Scientist: The target is DarP, a ribosomal maturation protein from Betaproteobacteria: MIHADHDDNLPDDEEGLPLPPSKSQRKRDMHALQDLGEQLVALSVDQLKKVPMPEALADAVREAKRMTKHEARRRQMQYVGKLMRHIDPEPIQAQLDVFNGLSKAEIARQHRLERLRSEVLDDEKVLQRIVETWPEADFQQLRTLRRNALKEREQNKPPRAFRELFRVLRDLDVGAAAPPADEPRDDDEE

The starting design is an 84-residue minibinder: MTSEEMEARLRELKERARQQAGKGDVAESNRIMDELLDLFDEAVEAADPVAERILELLMNSPVIKGGPAAAPYKEWFEAAKRQQ

Predicted starting complex, target first:
């Protein structure tokens, strides 16, 4: 007869509470900032001007673009990553996502596909919905992938079929997502 | 596949990802992600330490955003390390 705490702790731990960052997670976070910095250095000069960032960071990125020696560039990129720890990376990431075609809608689409993959594993009837949604889907392929993904999970093996299932679903959805960008301008050559 | 070949392939894929910066070519970014995942499978089968670096790239790259596809591998890989 325990009343739930109402700190609104929906806390059942379906997912569990977030754990504090481990040492390994902080190292991965630093690598993510370095990768973001590498992306900034790869942009054209005109694109880089559109990225909202402090002058110190912009200078460091331009200096990295001029470096040709591998070791000097590597150290400069680590410095860029350190500067990025002191700023909010979200506006930078948002602009890079625009340049890379990863809009918020595309990210949401990827999350929807991940959910669909999980639904396939949870309920075989979802396969029927998939082939009704995408007529080009191969029911036997999907059924085999589902079975193999469940077996891999049960046997604690590398989740190869689980990964392949995502790839198949992603490719079905891209083909069906309608190609508004592929209007008939492609007939210029072929 | 040798460890040296896997390292060279990883460098090639990182460079391809860099070249996608700002192009907005989602299909090519997806292909790079798929190839990185295939390389991860090779590295795991070979017990090559490059597997962890591939996984870090997938989880953290701002260009290919492979985290959702790679998360099951991360969970599996970390569990496998604890079983040693």
């Amino acid at each position: 007869m325990i009343h739930a705490d109402h700190d609104d702790n929906l806390p059942d731990d379906e997912e569990g509470l977030p754990l504090p960052p481990s040492k390994s997670q902080r190292k991965r976070d630093m690598h993510a900032l370095q990768d973001l910095g590498e992306q900034l250095v790869a942009l054209s000069v005109d694109q880089l001007k559109k990225v909202p960032m402090p002058e110190a960071l912009a200078d460091a990125v331009r200096e990295a673009k001029r470096m040709t020696k591998h070791e000097a560039r590597r150290r400069q990129m680590q410095y860029v990553g350190k500067l990025m720890r002191h700023i909010d990376p979200e506006p930078i990431q948002a602009q890079l996502d625009v340049f890379n075609g990863l809009s918020k809608a595309e990210i949401a689409r990827q999350h929807r596909l991940e959910r669909l993959r999980s639904e396939v594993l949870d309920d075989e009837k979802v396969l029927q919905r998939i082939v009704e949604t995408w007529p080009e889907a191969d029911f036997q392929q999907l059924r085999t992938l589902r079975r193999n993904a469940l077996k891999e999970r049960e046997q604690n093996k590398p989740p190869r079929a689980f990964r392949e299932l995502f790839r198949v679903l992603r490719d079905l959805d891209v083909g069906a997502a309608a190609p508004p960008a592929d209007e008939p301008r492609d007939d210029d050559e072929e | 596949m040798t460890s040296e070949e896997m390292e060279a392939r990883l460098r090639e894929l990182k460079e391809r990802a860099r070249q996608q910066a700002g192009k907005g070519d989602v299909a090519e970014s997806n292909r790079i992600m798929d190839e990185l995942l295939d390389l991860f499978d090779e590295a795991v089968e070979a017990a090559d330490p490059v597997a962890e670096r591939i996984l870090e790239l997938l989880m953290n790259s701002p260009v290919i955003k492979g985290g959702p596809a790679a998360a099951p591998y991360k969970e599996w890989f970390e569990a496998a390390k604890r079983q040693q």

Where do they meet?

Colleague: Binder helix 2 faces target Arg160, Arg163, Arg167 and Arg170, while helix 4 rests on the target's Asn156–Pro159 loop. The binder's loop after helix 1 meets target Phe99 and Asn100, and its loop before helix 4 reaches target Glu114. All structures and outcomes here are predicted rather than measured, and real binding may differ.

Scientist: Binder loop residue Gly22 hydrogen-bonds through its backbone to target Gln47 and Asn100, Asp38 in helix 2 pairs with target Arg163 and Arg167, and Glu56 in helix 3 grazes target Arg28. Tell me if combining Gly22→Pro, Asp38→Thr and Glu56→Asn compromises binding.

Colleague: Yes, predicted binding is severely compromised, and no reliable pose emerges. Proline may distort the loop while threonine removes a useful charge, but their effects can't be separated.

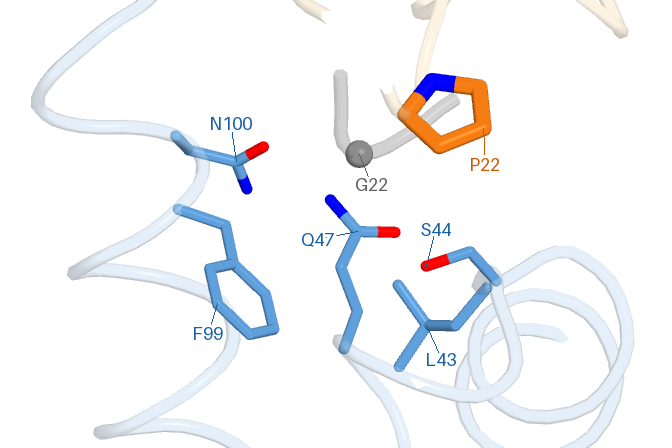
Gly22→Pro near target Gln47 and Asn100, with the old residue gray, the new orange and the target blue. These views use one predicted model apiece and draw its polar contacts as dashes; a bond that most other predictions lack is treated as absent in the text.

Scientist: Binder loop residue Pro68 rests on target Glu114. How does Pro68→Val fare against the running best?

Colleague: About equally in the prediction, so the start stays. Valine also reaches target Gln110 and His111, but these polar neighbors probably reward a hydrophobic group little.

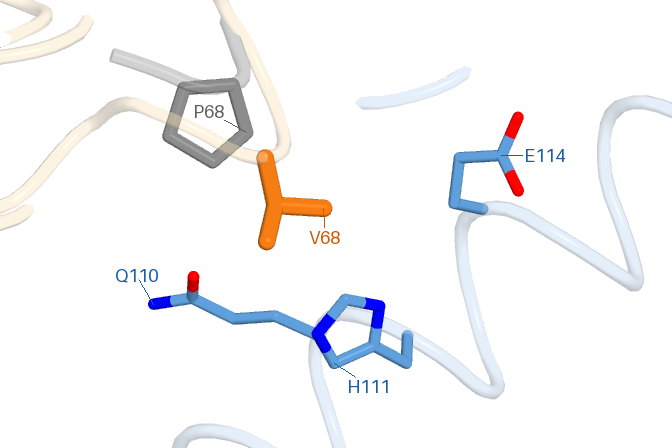
Pro68→Val near target Gln110, His111 and Glu114.

Scientist: Asn30 in binder helix 2 touches target Arg170, and Tyr73 in helix 4 lies against target Pro159 and Arg163. With Asn30→His and Tyr73→Arg, would binding suffer?

Colleague: Yes, it is expected to suffer greatly, with no dependable pose. The target's arginines may repel the added one.

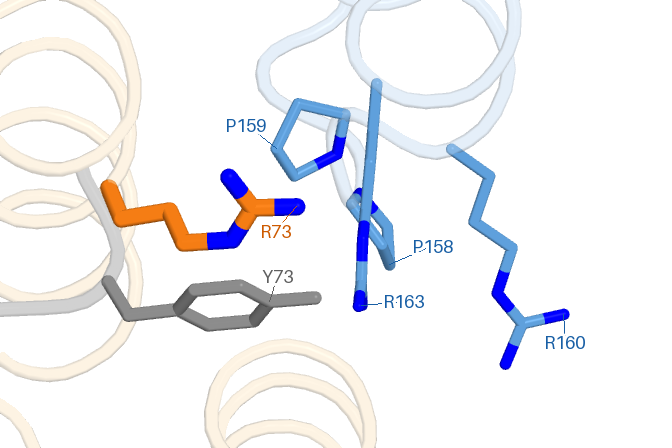
Tyr73→Arg near target Pro159, Arg160 and Arg163.

Scientist: Binder Gly22 bonds to target Gln47 and Asn100, Asp41 in helix 2 pairs with target Arg160 and Arg163, and Glu78 in helix 4 has no steady partner. Do Gly22→Glu, Asp41→Trp and Glu78→Ser compromise binding?

Colleague: Yes, predicted binding weakens. The pose is uncertain, so losing Asp41's salt bridges is only a possible cause.

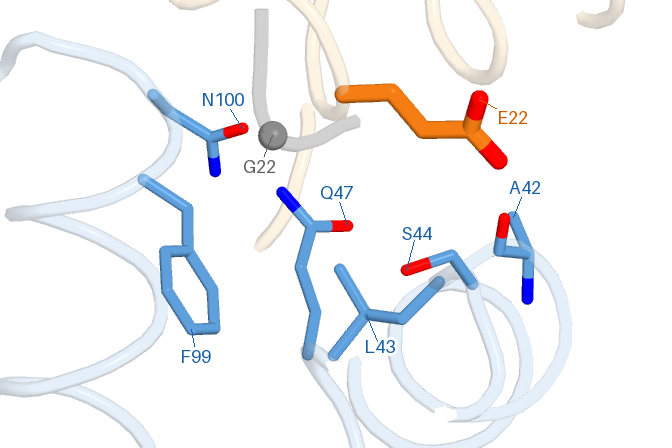
Gly22→Glu, overlaid on the earlier pose, near target Gln47 and Asn100.

Scientist: Binder loop residue Ile64 makes no lasting target contact. How does Ile64→Met fare?

Colleague: It is predicted to fare better and becomes the running best. Methionine has no steady partner either, but the binder shifts: its Ser29 bonds to target Asn100 and its Val63 to target His111, while its Lys65 leaves target Asp97. The benefit is probably indirect.

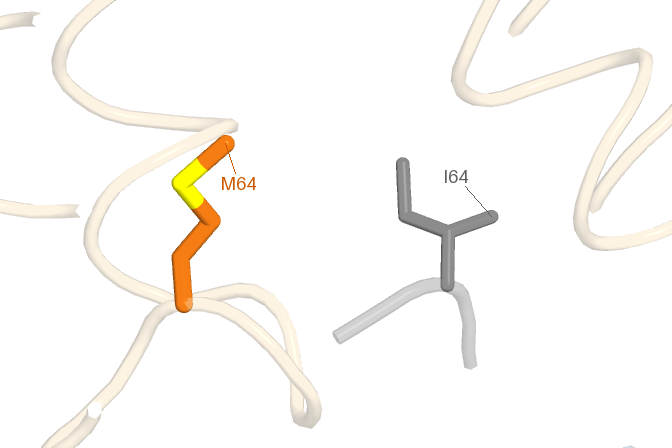
Ile64→Met, with no target residue close enough to draw.

Scientist: Binder Gly24 shares a backbone hydrogen bond with target Phe99, and Trp76 in helix 4 covers target Lys157, Pro158 and Pro159. With Gly24→Met and Trp76→Tyr, would binding suffer?

Colleague: Yes, modelled binding suffers. Tyrosine keeps those contacts, but Met24 now rests on target Leu102, and the binder loop loses its bonds to target Gln47, Phe99 and Asn100. That suggests replacing glycine is the costlier mutation.

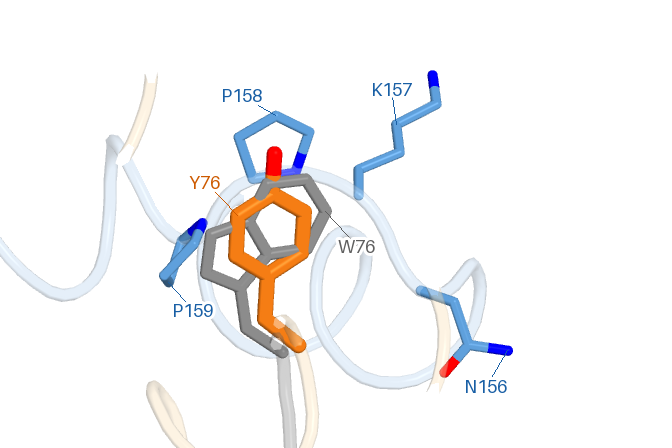
Trp76→Tyr near target Lys157, Pro158 and Pro159.

Scientist: Glu45 in binder helix 2 touches target Pro158, and loop residue Gly67 brushes target His111. Tell me if Glu45→Gln with Gly67→Leu compromises binding.

Colleague: Yes, predicted binding falls sharply, leaving no trustworthy pose. Leucine may crowd the loop, or the lost charge may matter.

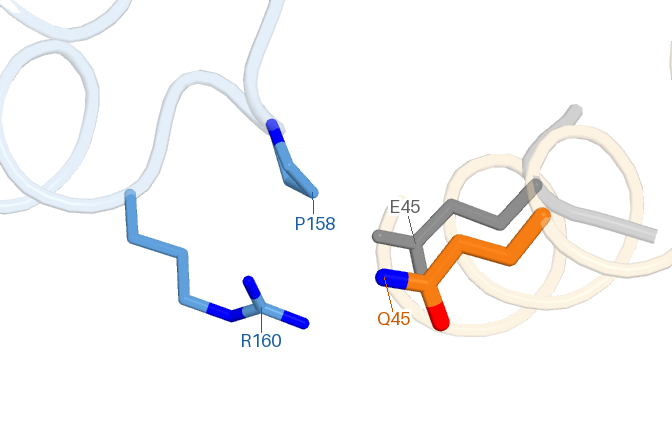
Glu45→Gln, overlaid on the earlier pose, near target Pro158 and Arg160.

Scientist: Binder Trp76 spans target Lys157 to Pro159. How does Trp76→Leu fare?

Colleague: Worse, by prediction. The pose moves and leucine reaches only target Pro159, suggesting this patch needs a broad aromatic face.

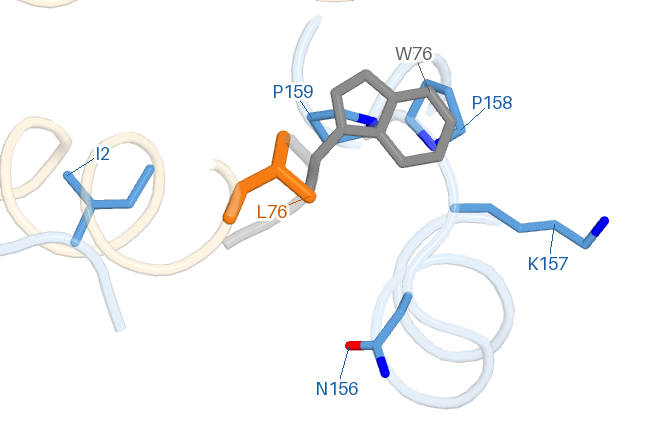
Trp76→Leu near target Lys157, Pro158 and Pro159.

Scientist: Ala79 in binder helix 4 touches target Asn156. With Ala79→Tyr, would binding suffer?

Colleague: No, it is expected to hold steady, and alanine stays. Tyrosine meets the same residue, so its bulk apparently adds little.

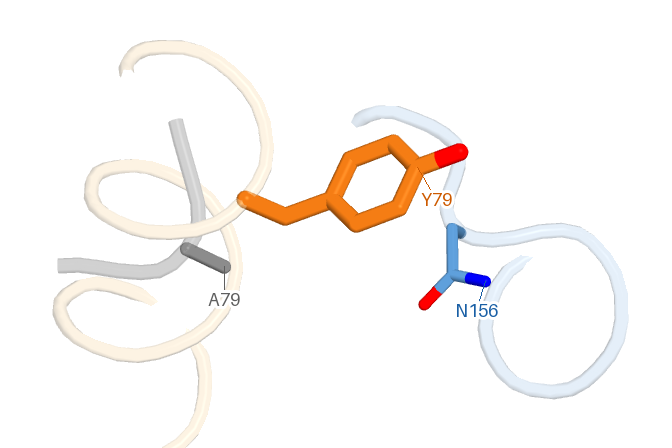
Ala79→Tyr near target Asn156.

Scientist: Binder Asn30 touches target Arg170, and Asp38 pairs with target Arg163. Do Asn30→Thr and Asp38→Asn compromise binding?

Colleague: Yes, computed binding weakens. Threonine keeps its contact, but neutral Asn38 loses the salt bridge, a plausible cause. Backbone bonds from binder Gly22 and Gly24 also disappear.

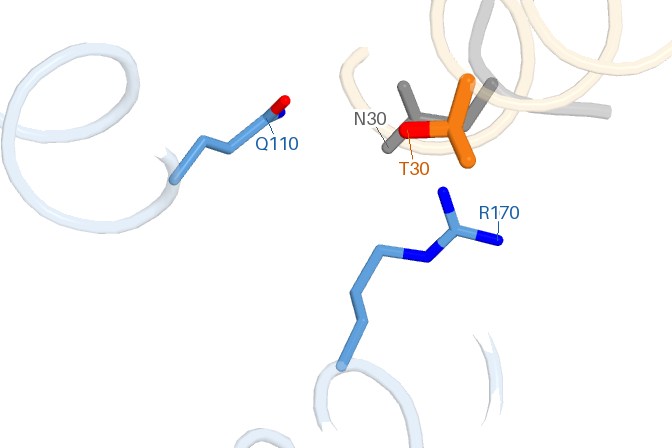
Asn30→Thr near target Gln110 and Arg170.

Scientist: Gln20 in binder helix 1 grazes target Asn100, while binder Trp76 and Ala79 cover the target's Asn156–Pro159 loop. How does the mutant with Gln20→Phe, Trp76→Tyr and Ala79→Asn fare?

Colleague: It is predicted to fare better, and all three carry forward. The contacts are essentially unchanged and don't explain the gain, though tyrosine seems an adequate aromatic at 76.

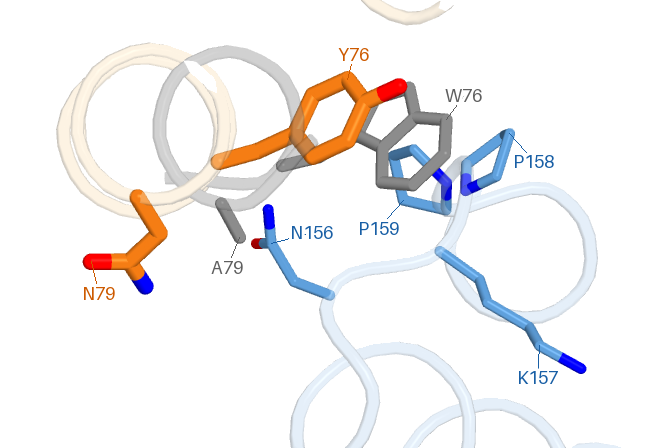
Trp76→Tyr and Ala79→Asn along target Asn156 to Pro159.

Scientist: Binder Phe20 and Ala21 skim target Asn100, and loop residue Ala69 skims target Glu114 and Arg117. With Phe20→Leu, Ala21→Phe and Ala69→Tyr, would binding suffer?

Colleague: Yes, predicted binding suffers. Leu20 has no steady partner, Phe21 finds target Leu43 and Leu96, and Tyr69 finds target Arg163 and Phe166. The binder shifts and loses its backbone bonds to target Phe99, which may outweigh the new packing.

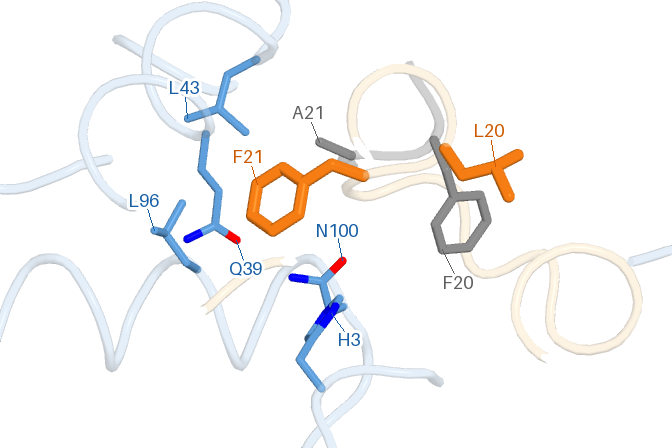
Phe20→Leu and Ala21→Phe near target Leu43, Leu96 and Asn100.

Scientist: Lys14 in binder helix 1 lacks a steady partner. In helix 2, Val26 touches target Gly101 and Glu106, and Asn30 bonds to target Gln110. Do Lys14→Arg, Val26→Arg and Asn30→Ser compromise binding?

Colleague: Yes, modelled binding is compromised. Arg26 keeps only target Glu106, Ser30 loses the hydrogen bond, and binder Asp38 loses its salt bridge. Helix 2 probably sits less snugly.

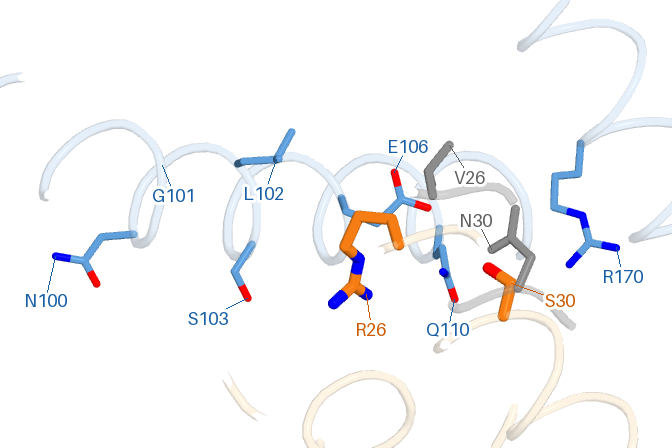
Val26→Arg and Asn30→Ser near target Glu106, Gln110 and Arg170.

Scientist: In the binder's loops, Ala21 brushes target Gln47 and Asn100, Gly24 bonds to target Phe99, and Ala69 brushes target Glu114. How do Ala21→Thr, Gly24→Ser and Ala69→His fare together?

Colleague: Far worse in the prediction. Thr21 meets target Phe99 and His69 meets target Glu114 and Arg115, but backbone bonds to target Phe99 and Asn100 vanish. Again, position 24 may need glycine's flexibility.

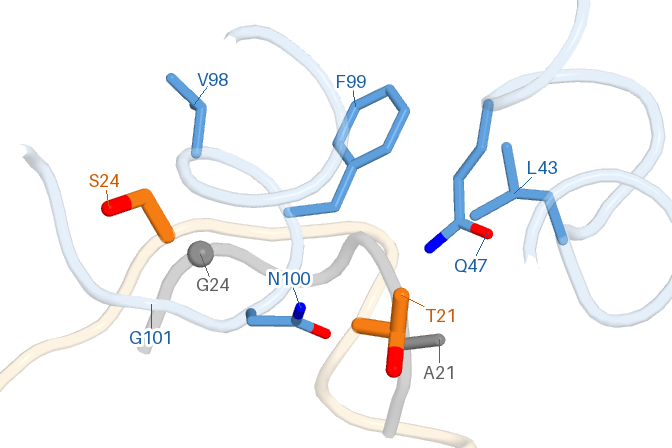
Ala21→Thr and Gly24→Ser near target Val98, Phe99 and Gly101.

Scientist: Binder Asp41 touches target Pro158 and pairs with target Arg163, while Gly67 grazes target His111 and Glu114. With Asp41→Glu and Gly67→Thr, would binding suffer?

Colleague: No, predicted binding actually improves, giving a new running best. Glu41 bridges target Arg160 and Arg163, probably through its longer reach, and Thr67 lies against target His111 and hydrogen-bonds to target Glu114. The pose shifts, with binder Gly24 now bonding to target Gly101. Either mutation could be responsible.

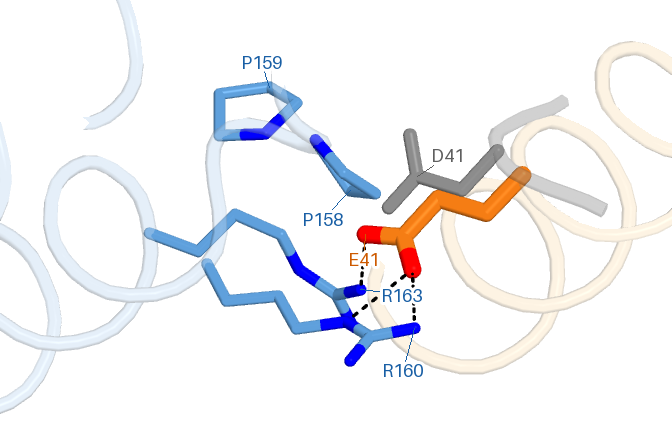
Asp41→Glu near target Pro158, Arg160 and Arg163.

Scientist: Asp34 in binder helix 2 pairs with target Arg163 and Arg167, Glu41 with target Arg160 and Arg163, and loop residue Lys65 with target Glu90. Do Asp34→Ala, Glu41→His and Lys65→Leu compromise binding?

Colleague: Yes, computed binding drops steeply, and no pose is convincing. Stripping charges from all three positions probably removes too much attraction.

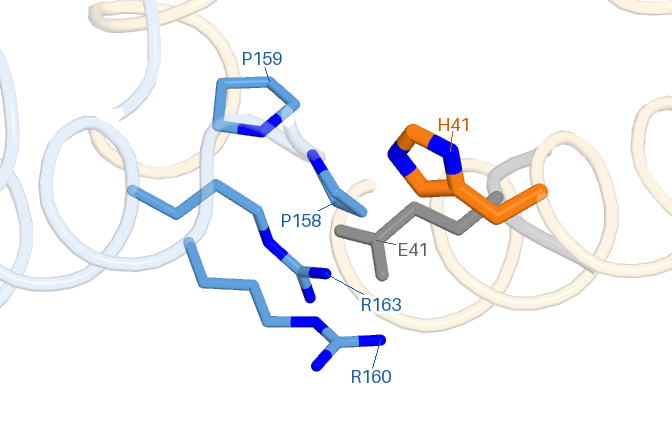
Glu41→His, overlaid on the earlier pose, near target Arg160 and Arg163.

Scientist: Binder Phe20 now rests on target Gly101, and Leu37 in helix 2 on target Arg163. How does Phe20→Pro with Leu37→Asp fare?

Colleague: It is predicted to fare worse, although Asp37 gains a salt bridge to target Arg167. Pro20 loses its contact and may disrupt helix 1, and aspartate may pack less well than leucine.

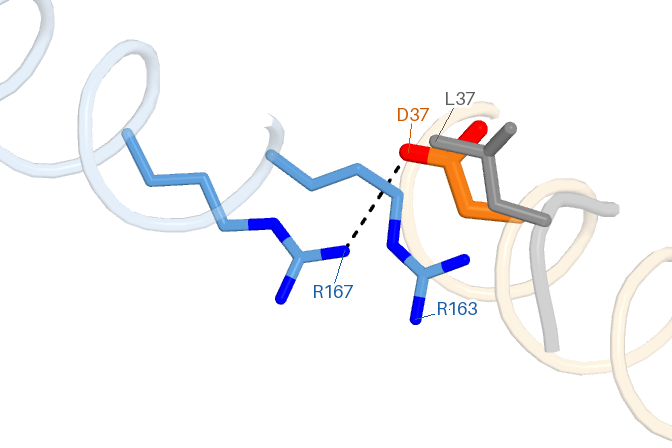
Leu37→Asp near target Arg163 and Arg167.

Scientist: Binder Ala21 skims target Gln47 and Phe99 to Gly101, and Asp38 pairs with target Arg163. With Ala21→Trp and Asp38→Trp, would binding suffer?

Colleague: Yes, it is expected to suffer greatly. Trp21 makes only glancing contact, Trp38 touches target Arg163 without pairing charges, and binder Gly24 loses its backbone bond. Bulk and lost charge may both contribute.

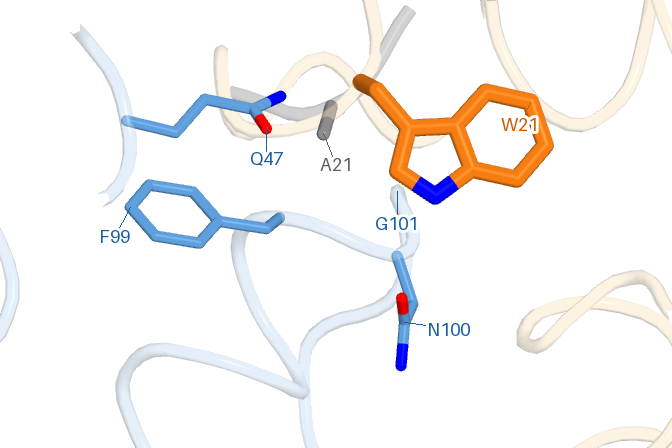
Ala21→Trp near target Phe99, Asn100 and Gly101.

Scientist: Which design is best overall?

Colleague: The one carrying Gln20→Phe, Asp41→Glu, Ile64→Met, Gly67→Thr, Trp76→Tyr and Ala79→Asn, predicted to be far better than the start, with a confidently modelled interface: MTSEEMEARLRELKERARQFAGKGDVAESNRIMDELLDLFEEAVEAADPVAERILELLMNSPVMKGTPAAAPYKEYFENAKRQQ

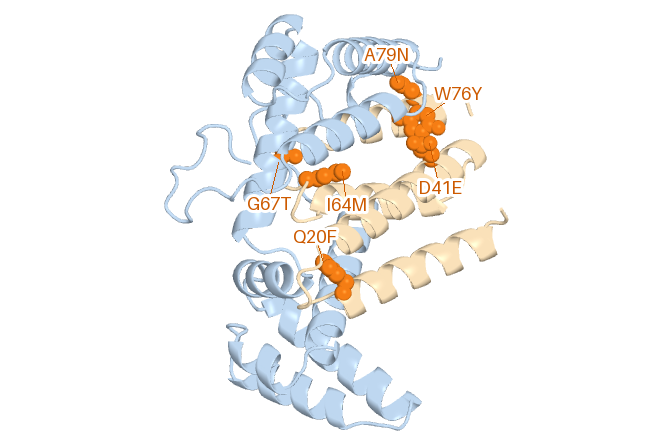
The final complex, with the target pale blue, the binder pale orange and changed side chains as orange spheres.

Scientist: What does this target want from a binder?

Colleague: The predictions favor an acidic helix 2 facing the target's arginines, with Asp34, Asp38, Glu41 and Glu45 around a hydrophobic Leu37. They favor aromatics at binder positions 73 and 76 against the target's proline-containing loop, and glycines at 22 and 24 for backbone bonds to target Phe99 and Gly101. The loop before binder helix 4 benefits from methionine at 64 and possibly a small hydrogen-bonding side chain at 67. Though most mutations come in groups, the predictions argue against neutralizing those acids, putting positive charge beside the target's arginines, or adding bulk at the expense of backbone bonds.